The surface that this binder covers on its target, a DUF3168 domain-containing protein from Pseudomonadota, is made of a short helical stretch, the loop after it and the face of several neighbouring strands. Alanine, valine and leucine make the helix largely nonpolar, while the strands present a phenylalanine and a tryptophan among valines and polar side chains.

Target sequence: MIAEIRQRLLVAGTPFALVEGAVALAQLTDRPPQLPASYVFMVREASEPNDRMNGPVMQRTACDIAVVIIFEQLAEPLGEPAADELETMLAWERAQLIGFGGTTFEPLEHVSGELVQAKGGAVWWQDTYGTAYYQEEQT

The starting design, a helical minibinder of 80 residues: SEDRPLTEEDVARLRRALRRVMGDAPPDAFTPAMFAALSRLFRELLRERGLTLDDVDFDELDEEFYDEMRRRYERERRRR

Backbone model:
Amino acid sequence: MIAEIRQRLLVAGTPFALVEGAVALAQLTDRPPQLPASYVFMVREASEPNDRMNGPVMQRTACDIAVVIIFEQLAEPLGEPAADELETMLAWERAQLIGFGGTTFEPLEHVSGELVQAKGGAVWWQDTYGTAYYQEEQT
Amino acid sequence: SEDRPLTEEDVARLRRALRRVMGDAPPDAFTPAMFAALSRLFRELLRERGLTLDDVDFDELDEEFYDEMRRRYERERRRR
């Protein structure tokens, strides 16, 4: 799931110099080694009750997926050129991800977006997507 | 220096440990920015105590450790 979403953001035309996951995110000390960057992070998951009356256990697990964009802002406060760059990257990201999936996880739905921080010459924006997948008892 | 590459297991352990810092916060309040900040503070606080990720059992760190992390995170958040 996460690896597939990352690869979807690396297709031709990507504005991102890197697209990483939770391991890289946990190792950040300041900002990404290259910008613009994106990080794909599962915020939470919640399993629904067993879907089967008989046989092996099968559960639907709902997930919230954060997709963070981090890009360089040379002028403070956030100005019109930086806002236009953000809008372009967000439009591209959302075009890749909305409806993506359907085989091993449900098509992604956009849930929310918010500015996380704009300091130290870097802007962090977070989009959140909803999806789900099935888990079942191994025999 | 002692910043070895993290593994997926380390990340899973960090996620469990850092939920203790969040306390009553809703699960969906655990954002990537928060995870990055708390992971950095966790490593900084270990370093201050002369420890590395390999030296500690994340599940056996005392409440004073997590209280200090919580205090530092709140200070950084108010600075924003």

All structures here are predictions, and the effect of each mutation is deduced from a computed assessment of the interface, not from measurement.

At the start, binder residues Leu6, Glu8, Val11, Phe35, Ala36 and Ser39 gather around the target helix, from Ala22 to Gln27. The binder's Arg15, Pro27, Pro32 and Ala33 meet the strands. Each variant is made from the best design so far, the incumbent, and compared with it.

## Variant 1: positions 27, 30 and 35

Pro27Ser, Phe30Leu and Phe35Met together rank far worse than the starting design. In the binder loop between the first two helices, Pro27 rests against target Arg44, and Phe30 grazes target Phe41 and Val43. Phe35, in the second helix, lies against target Ala22, Leu25, Ala26 and Phe41. The variant cannot be placed reliably on the target, so its contacts are unknown. Losing the ring at position 35 is a plausible cause, but the three mutations cannot be separated.

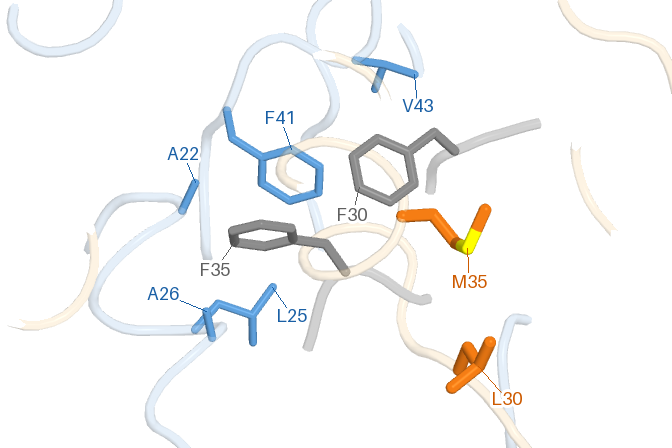
Phe35Met and Phe30Leu near target Ala22, Leu25, Ala26, Phe41 and Val43, with old side chains gray, new ones orange and target residues blue. These views use one predicted model apiece and draw its polar contacts as dashes; the description keeps to bonds found in a majority of the models.

## Variant 2: positions 35, 39 and 80

With Phe35Glu, Ser39Thr and Arg80Val, computed binding goes down sharply. In the incumbent, Ser39 of the second helix touches target Ala26, and the terminal Arg80 only brushes target Lys119. No dependable arrangement emerges for the variant. Glutamate at position 35 would bring a charge to the nonpolar patch that phenylalanine covers, which is probably costly, although the other mutations may contribute.

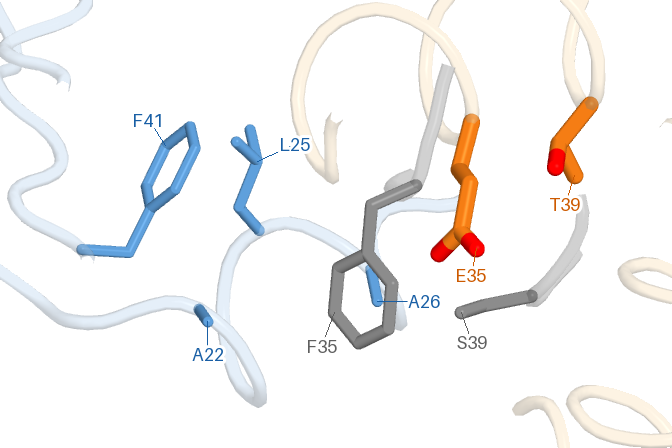
Phe35Glu and Ser39Thr with target Ala22, Leu25, Ala26 and Phe41.

## Variant 3: position 32

Pro32Trp is predicted to diminish binding greatly. The proline, at the start of the binder's second helix, sits against target Phe41, Ala66, Val68 and Gln126. With tryptophan, the binder's placement becomes uncertain. The helix approaches the strands closely here, and there is probably no room for so large a ring system.

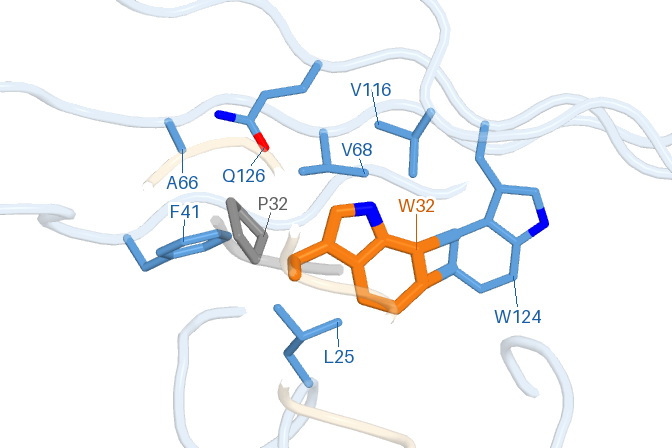
Pro32Trp among target residues including Phe41, Ala66, Val68 and Gln126.

## Variant 4: position 30

The modelled interaction gets much weaker with Phe30Ile. This loop phenylalanine makes only glancing contact with target Phe41 and Val43, and the variant has no trustworthy pose, so contacts do not explain the size of the loss. The ring may help to shape the binder's loop, an inference that also fits the poor result of the variant containing Phe30Leu.

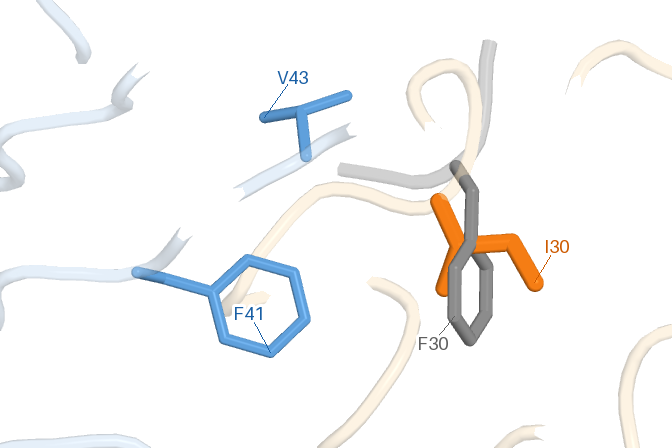
Phe30Ile, with the variant laid onto the earlier design's pose, beside target Phe41 and Val43.

## Variant 5: position 15

Arg15Ala ranks far worse, and the starting design remains the incumbent. From the binder's first helix, the arginine lies against target Phe41 and forms a hydrogen bond to the backbone of target Met42. Alanine is presumably too short for either role, and the prediction settles on no clear complex. This variant alone cannot tell which role matters more.

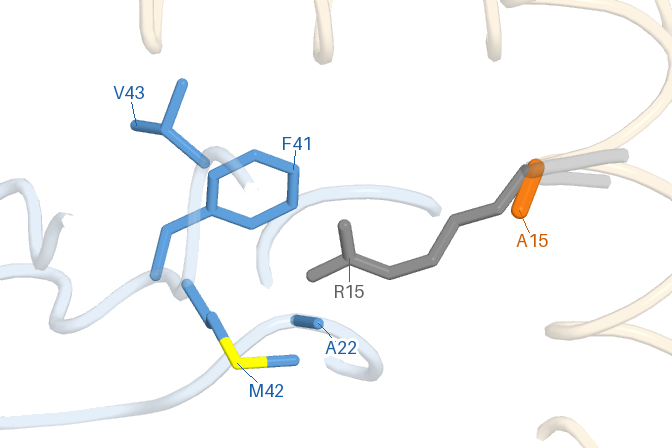
Arg15Ala, with the variant laid onto the earlier design's pose, near target Ala22, Phe41, Met42 and Val43.

## Variant 6: positions 6 and 28

Leu6Tyr and Asp28Arg are predicted to boost binding, and both are carried forward. In the binder's opening loop, Tyr6 keeps the leucine's packing against target Ala26 and Gln27, along with its backbone hydrogen bond to Gln27. At loop position 28, aspartate skims target Val43 and Arg44, whereas arginine skims only Val43. Elsewhere, binder Arg43 gains a hydrogen bond to target Gln27, and binder Arg80 comes near the like charge of target Lys119. The new bond may help, but neither mutation can be credited alone.

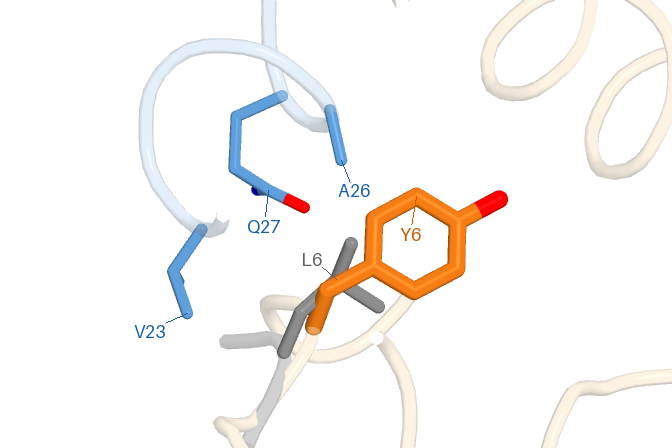
Leu6Tyr beside target Val23, Ala26 and Gln27.

## Variant 7: positions 15 and 32

Computed binding goes up with Arg15Met and Pro32Gly, making this variant the incumbent. Met15 still lies against target Phe41 but lacks the hydrogen bond to Met42. Set beside the alanine result, this suggests that reaching the ring matters more than the charge or the bond.

Gly32 exchanges the proline's packing for a backbone hydrogen bond to target Gln126. Glycine has the backbone NH that proline lacks, and its small size may suit a spot where tryptophan fares badly. Binder Thr31 and Ala36 also gain contact with target Val116 and Trp124, respectively, while binder Phe35 loses touch with target Phe41. Each mutation's share of the gain is unknown.

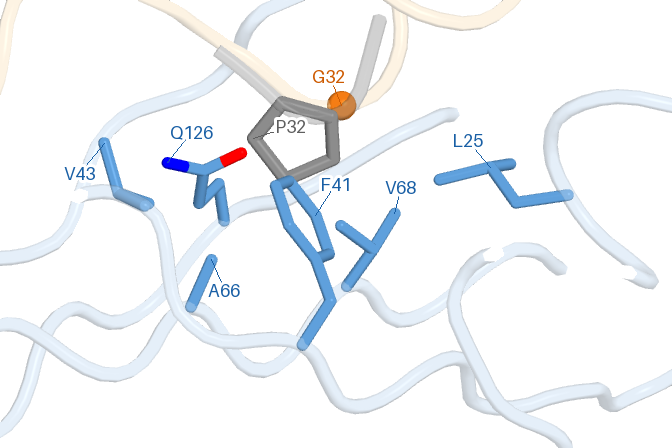
Pro32Gly with target residues including Phe41, Ala66, Val68 and Gln126.

## Variant 8: positions 11 and 33

Val11Leu with Ala33Val makes the modelled interaction much weaker. Val11, in the binder's first helix, fits against target Ala22 and Val23, and Ala33, in the second, against target Trp124. The variant's position on the target is unresolved. Both mutations add nonpolar bulk where the surfaces already meet, so crowding at either site is a reasonable explanation.

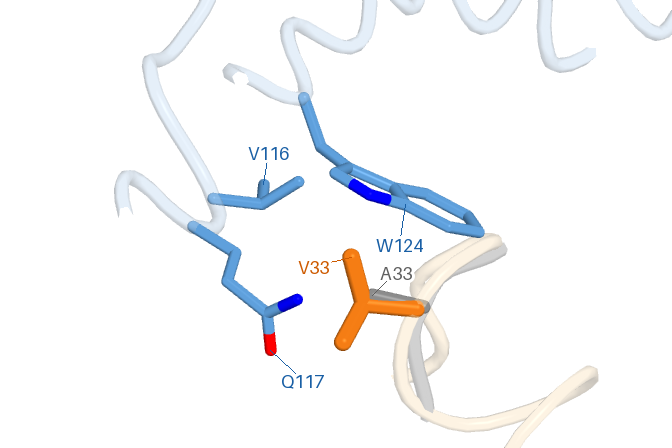
Ala33Val facing target Val116, Gln117 and Trp124.

## Variant 9: position 31

Thr31Asn ranks better and is kept. The residue sits in the loop just before the binder's second helix, and threonine and asparagine both contact target Val116, so the contacts leave the gain unexplained. Both residues commonly cap the start of a helix, and asparagine may suit this particular turn better.

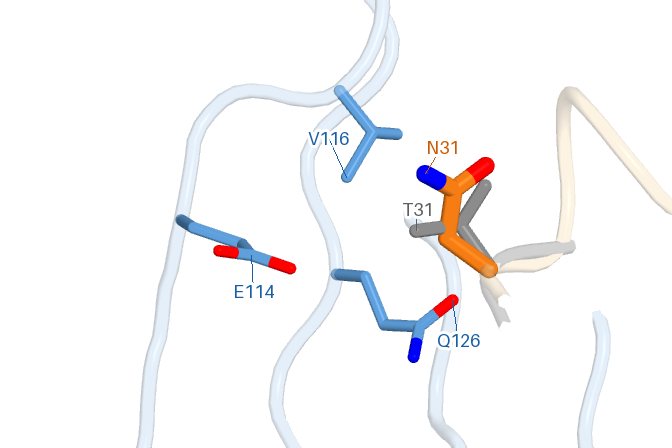
Thr31Asn near target Glu114, Val116 and Gln126.

## Variant 10: position 41

Leu41Ile leaves computed binding about the same and is not adopted. Neither side chain at this position in the binder's second helix has lasting contact with the target, which fits the neutral result. At the binder's terminus, Arg80 gains packing and a hydrogen bond with target Gln117, without evident benefit.

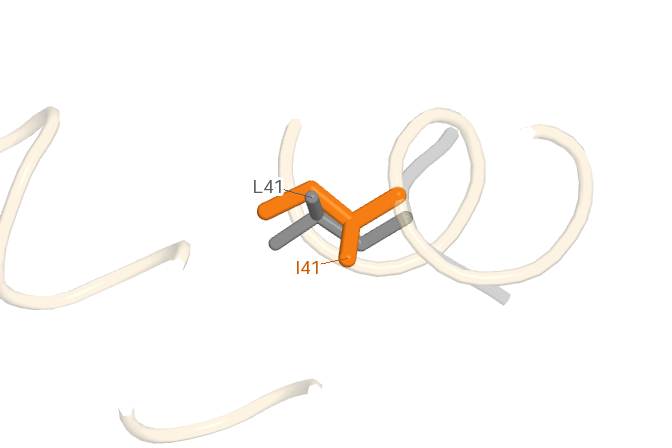
Leu41Ile in the binder, with no target residue close enough to be drawn.

## Variant 11: position 29

Ala29Glu ranks about level with the incumbent, which stays. This binder loop position makes no consistent target contact as alanine or glutamate, so the added charge can probably remain in water. Binder Arg43 gains a hydrogen bond to the backbone of target Ala26, and binder Arg19 is no longer near the like charge of target Arg44. Both shifts look favourable, yet they bring no clear advantage.

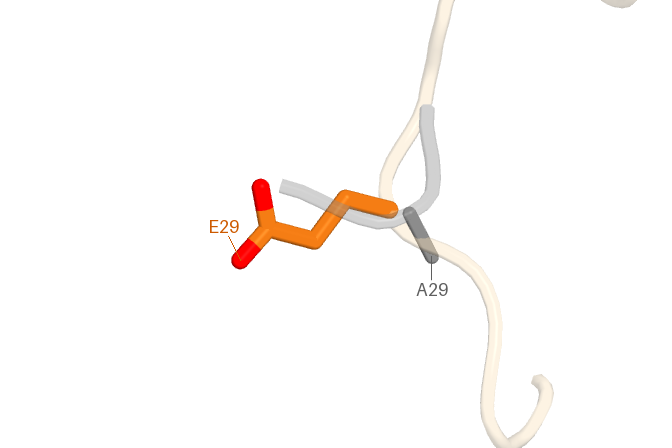
Ala29Glu, with no target residue within drawing distance.

## Variant 12: positions 18, 27 and 67

With Leu18Ile, Pro27Asp and Asp67Glu, the modelled interaction gets stronger, and all three pass into the incumbent. They lie in the binder's first helix, the following loop and the third helix, respectively. None engages the target steadily before or after mutation, since Pro27 no longer holds its initial contact with target Arg44. The contacts offer no explanation, though an effect on the binder's own conformation is possible.

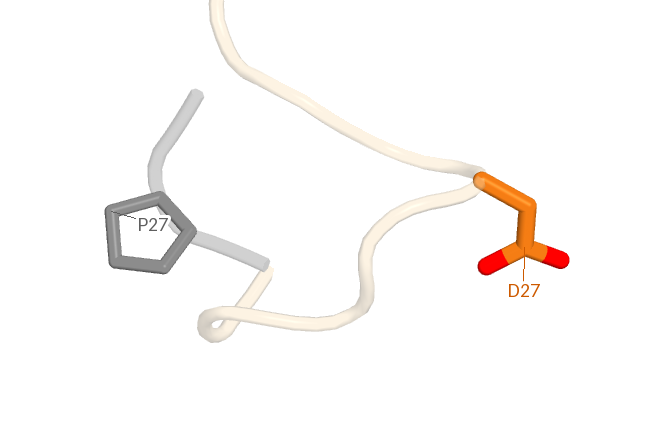
Pro27Asp, with the old binder laid onto the new pose and no target residue near enough to be drawn.

## Variant 13: positions 8 and 31

Glu8Pro and Asn31His are predicted to diminish binding and are discarded. Pro8 still touches target Val23, and His31 still touches target Val116. Binder Phe30 gains packing with target Phe41 and a backbone hydrogen bond to Gln126, while binder Arg19 and Ala33 lose contact with target Arg44 and Val116, respectively. Proline may alter the start of the first helix, or the larger histidine may shift the loop.

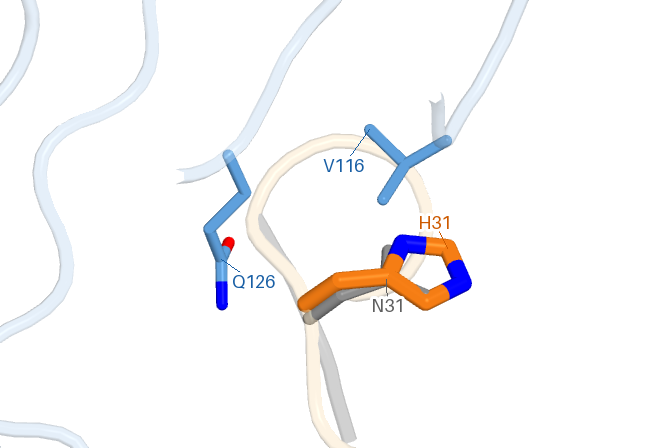
Asn31His beside target Val116 and Gln126.

## Variant 14: positions 8 and 35

Computed binding goes down steeply with Glu8Thr and Phe35Gln. Thr8 hardly reaches target Val23, and Gln35 retains contact with target Leu25 but gives up Ala22 and Ala26. The losses extend to the strands, where binder Met15, Arg19 and Phe30 part from target Phe41, Arg44 and Val43, respectively. A polar amide is probably a poor substitute for the ring on this nonpolar patch, though the threonine may share responsibility.

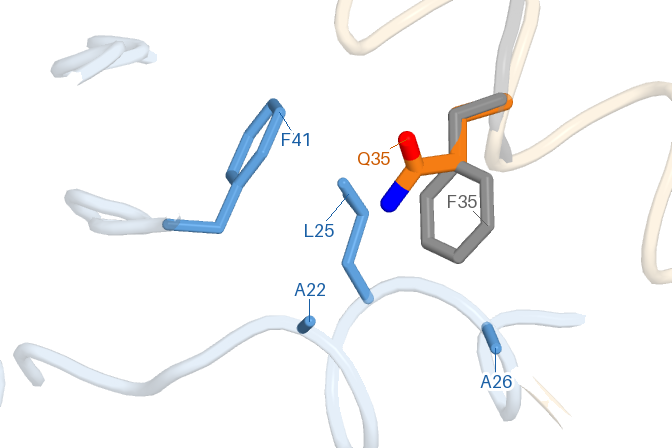
Phe35Gln with target Ala22, Leu25, Ala26 and Phe41.

## Variant 15: position 11

Val11Trp ranks far worse than the incumbent. Tryptophan touches target Ala22 and Val23 just as valine does, but its neighbours suffer. Binder Tyr6 loses its backbone hydrogen bond to target Gln27, and binder Glu8 and Met15 come away from target Val23 and Phe41. New contacts from binder Arg4 and Arg43 around target Gln27 do not compensate. The large ring probably props the first helix away from the target, consistent with the crowding proposed for Val11Leu.

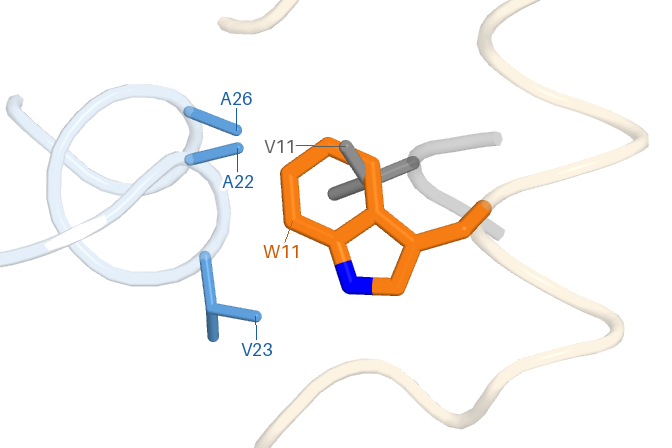
Val11Trp facing target Ala22, Val23 and Ala26.

## Variant 16: position 17

Ala17Leu is predicted to boost binding and is retained. Neither residue at this site in the binder's first helix keeps contact with the target, and the interface change is a loss, between binder Arg19 and target Arg44. Contacts therefore do not account for the gain; leucine may instead support the binder's fold.

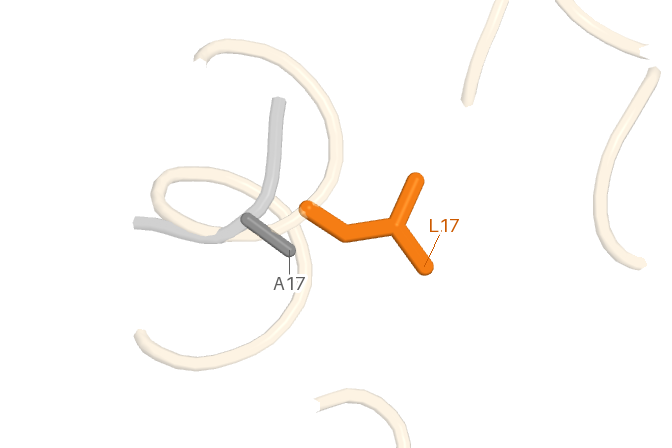
Ala17Leu, with no target residue close enough to appear.

## The resulting design

Variant 16 is the best overall and ranks far better than the start, with a confidently predicted interface. It carries Leu6Tyr, Arg15Met, Ala17Leu, Leu18Ile, Pro27Asp, Asp28Arg, Thr31Asn, Pro32Gly and Asp67Glu.

Final sequence: SEDRPYTEEDVARLMRLIRRVMGDAPDRAFNGAMFAALSRLFRELLRERGLTLDDVDFDELDEEFYEEMRRRYERERRRR

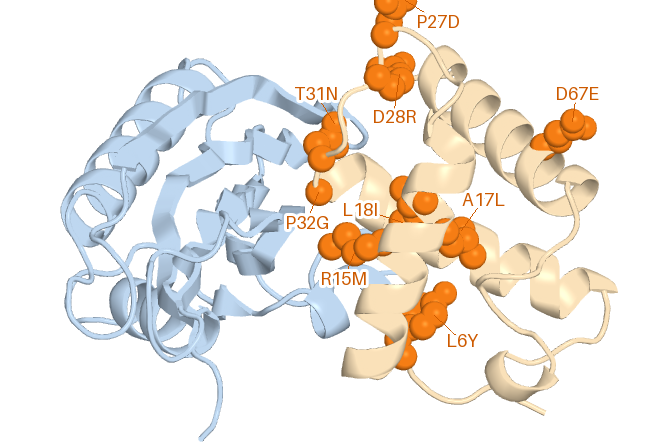
The whole final complex, with the target pale blue, the binder pale orange and side chains that differ from the start as orange spheres.

Against the target helix, the predictions favour nonpolar side chains of closely matched size: a compact valine at binder position 11 for target Ala22 and Val23, and phenylalanine at 35 for target Ala22, Leu25 and Ala26. Every variant replacing Phe35 ranks far worse, although none changes it alone. Binder Tyr6 and Arg43 border this patch with hydrogen bonds to target Gln27.

Against the strands, they favour a long side chain such as methionine at binder position 15 to reach target Phe41, phenylalanine at 30 beside target Val43, and asparagine at 31 beside target Val116. Small residues, Gly32, Ala33 and Ala36, appear to let the second helix sit close to target Gln126 and Trp124.

The predictions argue against added bulk at binder positions 11 and 32, and possibly 33, as well as against shortening position 15 to alanine or removing the rings at 30 and 35. Positions away from the target tolerate change more readily and sometimes improve the ranking, whereas a larger side chain where the surfaces already fit can cost the contacts around it.